# Editing a nanobody against a Paenibacillaceae thioesterase domain

The target is a thioesterase domain-containing protein from Paenibacillaceae, possibly just one domain of it, and the binder is a 118-residue nanobody.

Target sequence: MNMPLDWEAYAQKLEQSVRGTFWEELGAKLVSLSEDKVMISLEAEDRHLNHIGILHGGVHASLLDNVMGLAAMIARPNDRIVTTNLNVHYVAPLKKGTNYAVGEVLHLSRKIVTTQGRLYSEEGGVGSFGTGSYRLI

Starting design: QVQLQESGGGLVQAGGSLRLSCAASGTDDDIEFEGWYRQAPGKEREFVATIFDDVAKSYADSVKGRFTISRDNAKNTVYLQMNSLKPEDTAVYYCAVRPEEDLLKQYWGQGTQVTVSS

Every structure and outcome here is a computed prediction, untested by experiment. Residues are numbered sequentially along each chain, not by an antibody scheme.

The starting nanobody sits across several target strands and the loop from Glu122 to Val126. Its CDR2 covers the target's Met39, Tyr100 and Tyr120, while framework residues and CDR3 meet the loop. Acidic side chains from all three CDRs pair with the target's Lys37, and one also reaches Arg118. Each trial edits the best design so far, called the template.

## Trial 1: F33Y/Q106F

Phe33 in CDR1 rests against the target's Gly124, which Gln106 in CDR3 only grazes. With F33Y/Q106F, the binder is predicted to hold the target far less firmly.

No reliable binding arrangement emerges. Extra bulk may crowd the target loop, but neither edit can be singled out.

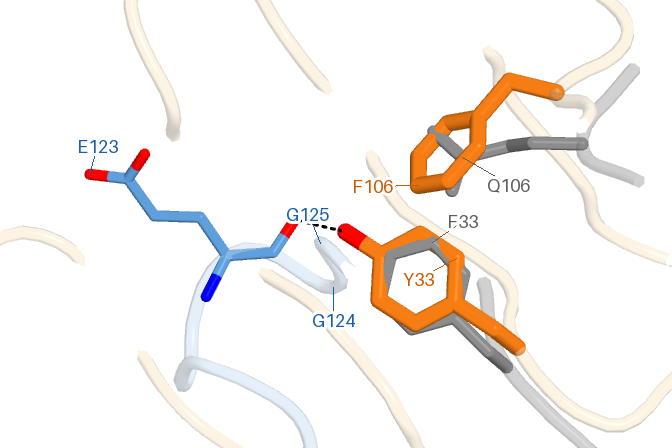
F33Y/Q106F near target Glu123, Gly124 and Gly125, with old side chains gray, new ones orange and target residues blue. Only one of the repeated predictions is pictured each time, with dashes for its possible hydrogen bonds; the text follows the consensus of the predictions, so the two can differ.

## Trial 2: D53W/A56F/S58R

In CDR2, Asp53 forms a salt bridge with the target's Lys37, Ala56 touches its Tyr100, and Ser58 hydrogen-bonds to its Tyr100 and Glu122. Relative to the template, these edits make a much poorer predicted binder.

The variant cannot be placed with confidence. Three larger side chains together may be more than this surface accommodates.

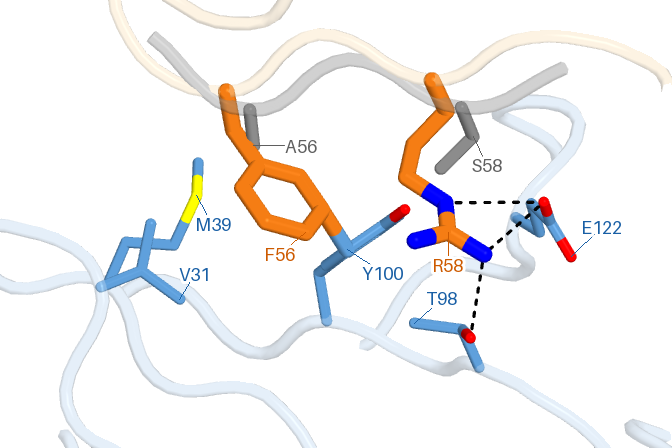
A56F and S58R beside target Met39, Tyr100 and Glu122.

## Trial 3: R98V

Arg98 in CDR3 lies against the target's Tyr120 and hydrogen-bonds to the backbone of Gly124. With R98V, predicted affinity goes down.

Valine makes no lasting target contact. It is probably too short to reach the ring, and its side chain cannot donate a hydrogen bond.

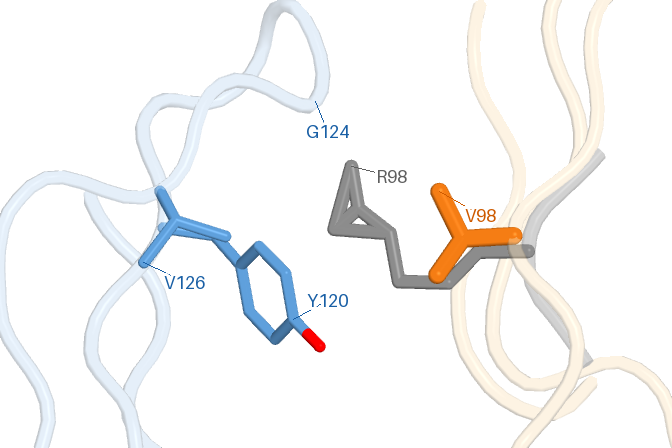
R98V with target Tyr120, Gly124 and Val126.

## Trial 4: K57G/R98T/E100H

Lys57 in CDR2 brushes the target's Tyr100. In CDR3, Arg98 spans target Tyr120 and Gly124, while Glu100 pairs with target Lys37 near the like-charged Glu104. With all three edited, the modelled grip weakens.

His100 hydrogen-bonds to target Glu104, but the salt bridge is gone, Thr98 loses touch with the target, and CDR2 gives up contacts with target Glu122. These losses plausibly outweigh the relief of charge repulsion.

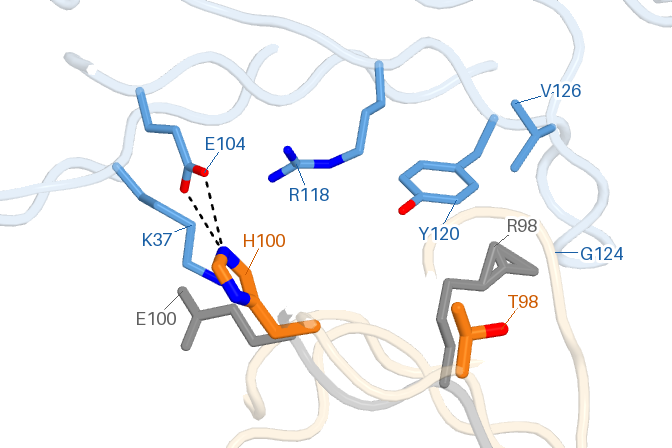
E100H and R98T among target Lys37, Glu104, Tyr120 and Gly124.

## Trial 5: T50G/R98G

Framework Thr50 and CDR3's Arg98 both hydrogen-bond to the target loop's backbone, at Glu122 and Gly124 respectively. Changing both to glycine makes a far poorer binder in the prediction.

There is no dependable model of the complex. Removing both side chains presumably releases the loop, and glycine may add unhelpful flexibility.

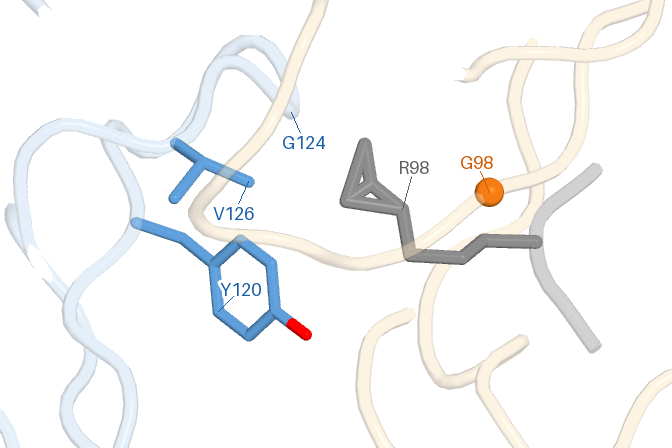
R98G, overlaid on the template's pose, near target Tyr120, Gly124 and Val126.

## Trial 6: R98T/L104S

In CDR3, Arg98 meets the target's Tyr120 and Gly124, and Leu104 nestles against its Val126 and Phe129. Computed affinity drops with R98T/L104S.

Neither new residue keeps a stable contact. Short polar side chains seem ill suited to reaching this largely hydrophobic patch.

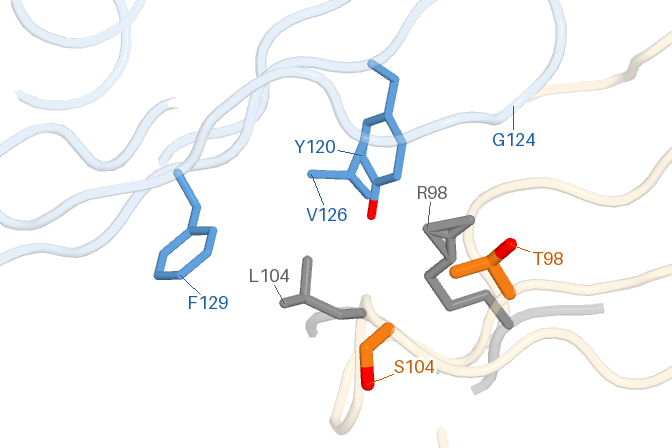
R98T/L104S facing target Tyr120, Val126 and Phe129.

## Trial 7: A56Y/L104I/Q106H

The binder's Ala56 touches target Tyr100, Leu104 touches target Val126 and Phe129, and Gln106 skims target Gly124. With these edits, the binder is expected to hold on much less firmly.

Its placement is too uncertain to read contacts from. This is another setback involving an aromatic at position 56, which hints at limited room, though other edits accompany it both times.

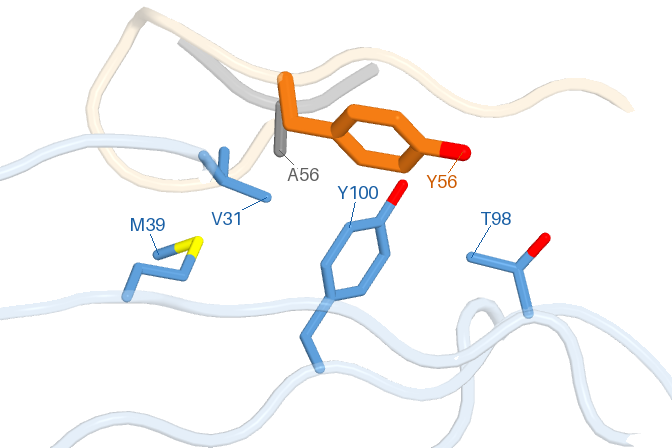
A56Y, overlaid on the template's pose, near target Val31, Met39 and Tyr100.

## Trial 8: D54N/S58N

The template is still the starting design. In CDR2, Asp54 has no consistent target partner, and Ser58 hydrogen-bonds to target Tyr100 and Glu122. D54N/S58N makes a better predicted binder and becomes the template.

Asn58 loses the bond to Glu122 but keeps the one to Tyr100, and lies against both. Asn54 stays off the target, while neighbouring Asp53 gains a hydrogen bond to target Ser32. Closer packing or reduced negative charge could be responsible.

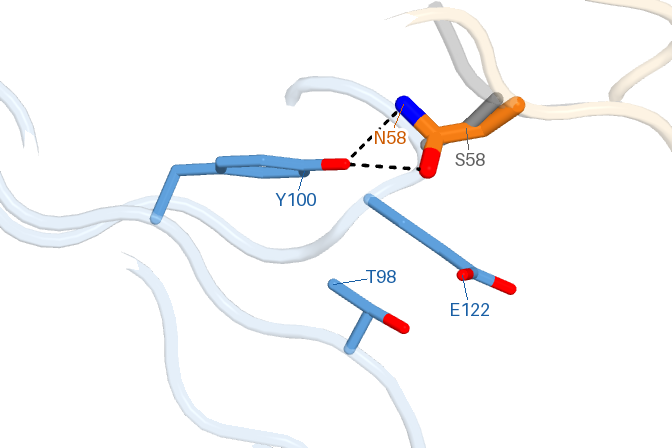
S58N beside target Thr98, Tyr100 and Glu122.

## Trial 9: F33V

CDR1's Phe33 now touches both Tyr120 and Gly124 on the target. Predicted affinity rises with F33V, and the edit is carried forward.

Val33 keeps only the Tyr120 contact, but the binder's Arg98 regains its hydrogen bond to Gly124, lost in the previous trial. A smaller neighbour may let the arginine settle against the loop.

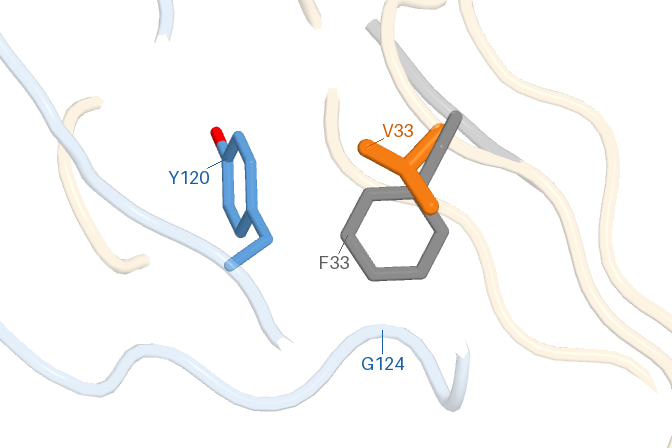
F33V next to target Tyr120 and Gly124.

## Trial 10: F52M/V55F

In CDR2, Phe52 sits among the target's Met39, Tyr100, Tyr120 and Glu122, while Val55 just reaches its Val31. With F52M/V55F, the binder holds less firmly in the model.

Phe55 makes fuller contact with Val31, but Met52 loses Tyr120. A gain at the rim may not repay the loss of a central aromatic ring.

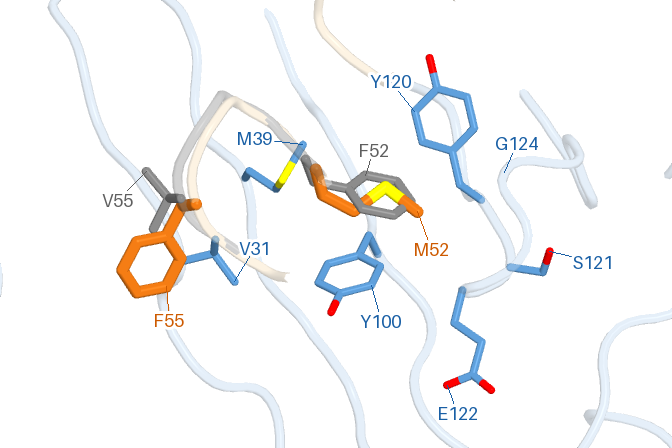
F52M/V55F with target Val31, Met39, Tyr100 and Tyr120.

## Trial 11: V55I/R98Q/L104M

The binder's Val55 grazes target Val31, Arg98 holds target Tyr120 and Gly124, and Leu104 covers target Val126 and Phe129. Relative to the template, this combination is a poorer predicted binder.

Ile55 remains peripheral, and Met104 adds target Val91. Gln98 keeps Tyr120 but drops the Gly124 hydrogen bond, a plausible though unisolated cause.

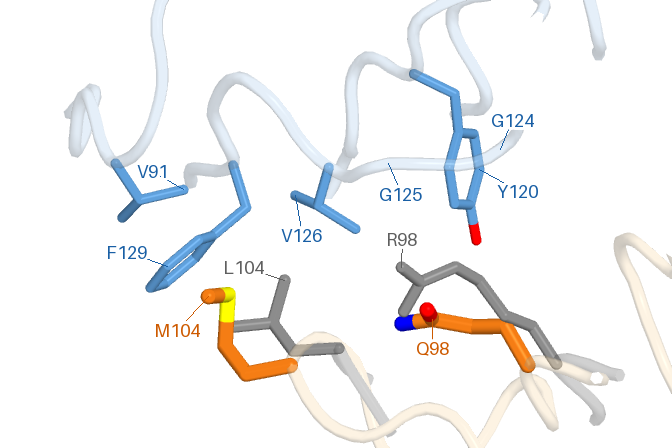
R98Q and L104M near target Val91, Tyr120, Gly124 and Phe129.

## Trial 12: D53Y/R98W/E100G

The binder's Asp53 and Glu100 both form salt bridges with target Lys37, and Arg98 bonds to the target loop. With all three replaced, computed affinity is about level, and the template stays.

Both bridges and the loop bond disappear. Tyr53 still touches target Met39, and Trp98 spreads over target Tyr120, Gly124 and Gly125. Broad aromatic contact may compensate for the lost polar interactions.

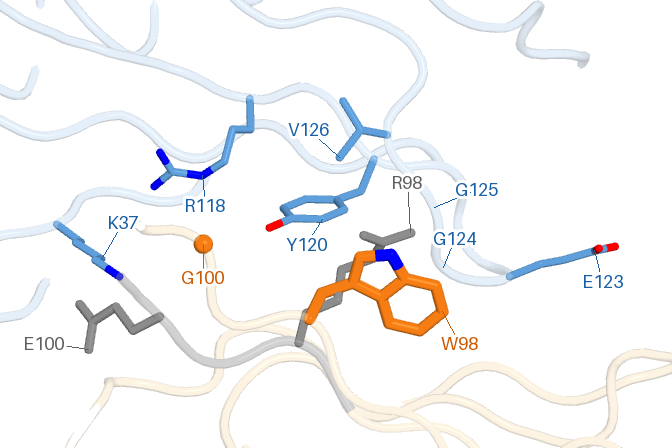
R98W and E100G among target Lys37, Arg118, Tyr120 and Gly124.

## Trial 13: E32D/D53W/L103V

CDR1's Glu32 pairs with target Lys37 and Arg118 and hydrogen-bonds to Tyr120. CDR2's Asp53 meets target Ser32, Lys37 and Met39, and CDR3's Leu103 touches target Arg118 and Phe129. With these edits, the binder is predicted to hold more firmly, and all three join the template.

Asp32 keeps its bonds to Arg118 and Tyr120, while the binder's Asp30 picks up Lys37. Trp53 lies across target Lys37, Val38, Met39 and Val102, and Val103 adds Tyr120. The set seems to broaden packing while keeping both positive charges paired. It also suggests that D53W alone does not explain trial 2, although the template has since changed.

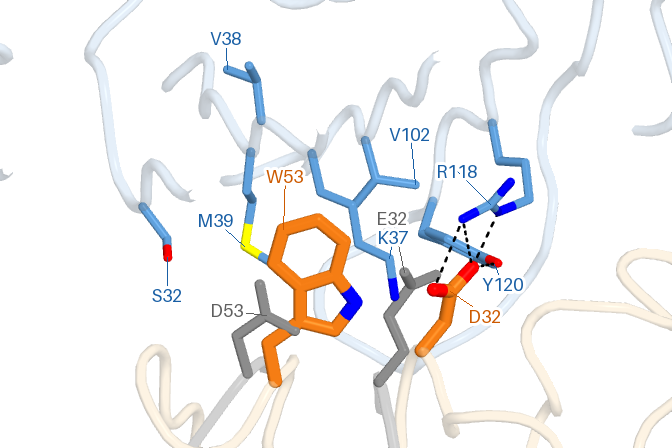
E32D and D53W with target Lys37, Met39, Val102, Arg118 and Tyr120.

## Trial 14: T50V/R98S

The binder's Thr50 and Arg98 still bond to the target backbone at Glu122 and Gly124. T50V/R98S makes a far poorer modelled binder.

Val50 still touches target Glu123 but lacks threonine's hydroxyl, and Ser98 scarcely reaches Gly124. Both backbone bonds vanish, as does the bond from Asn58 to target Tyr100. As in trial 5, releasing the loop at both points is the likely cost.

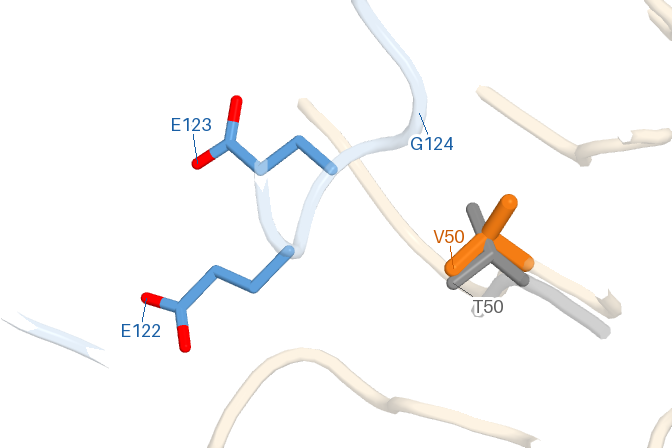
T50V beside target Glu122, Glu123 and Gly124.

## Trial 15: D32M/V103L

The binder's Asp32 bonds to target Arg118 and Tyr120, and Val103 touches both, along with target Phe129. Predicted affinity falls with D32M/V103L.

Met32 rests on target Val102 and Tyr120 with neither polar bond, and Leu103 loses Tyr120. The missing salt bridge probably matters, though the edits are not tested separately.

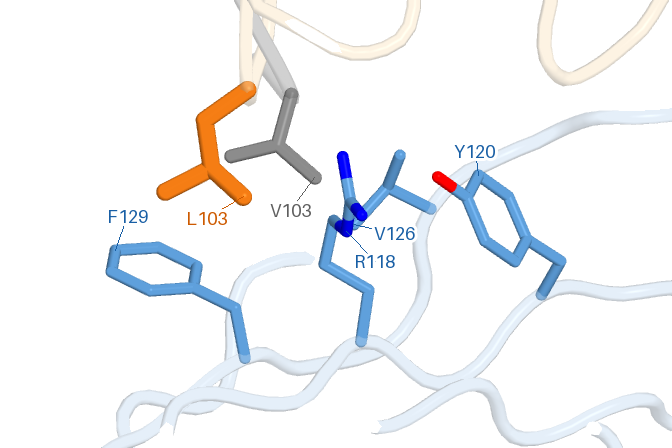
V103L near target Arg118, Tyr120 and Phe129.

## The final design and what the target wants

The best design comes from trial 13 and carries E32D/F33V/D53W/D54N/S58N/L103V. It is predicted to bind far better than the start, with a confidently modelled interface.

Final design: QVQLQESGGGLVQAGGSLRLSCAASGTDDDIDVEGWYRQAPGKEREFVATIFWNVAKNYADSVKGRFTISRDNAKNTVYLQMNSLKPEDTAVYYCAVRPEEDVLKQYWGQGTQVTVSS

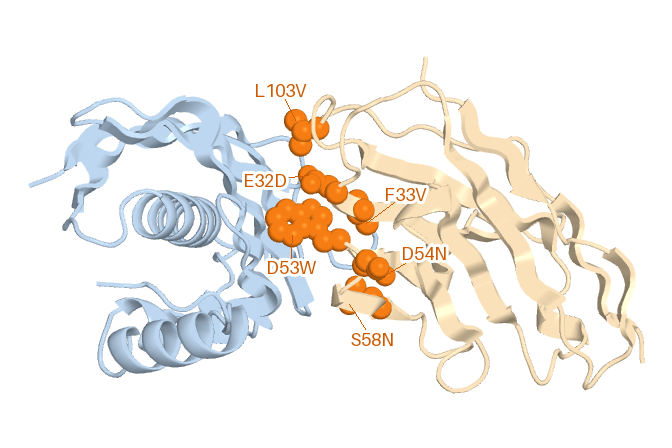
The final complex, with the target pale blue, the binder pale orange and side chains that differ from the start as orange spheres.

The predictions favor a binder that holds the target loop by its backbone, using hydrogen bonds from binder Tyr37, Thr50 and Arg98. The evidence is clearest for Arg98: every design with a smaller residue there fares worse, and only one carrying tryptophan draws level. Nearby, valine suits position 33 better than phenylalanine.

Over the strands, the favored binder has aromatics at 52 and 53, asparagine at 58, and hydrophobic residues at 103 and 104 against target Phe129. An acid at 32 pairs with target Arg118, while acids at 30 and 100 meet target Lys37. Most of these preferences rest on combined edits or modelled contacts. With that caution, the predictions argue against shortening Arg98, removing the polar groups at 32 and 50, giving up the ring at 52, or placing bulky aromatics at 56.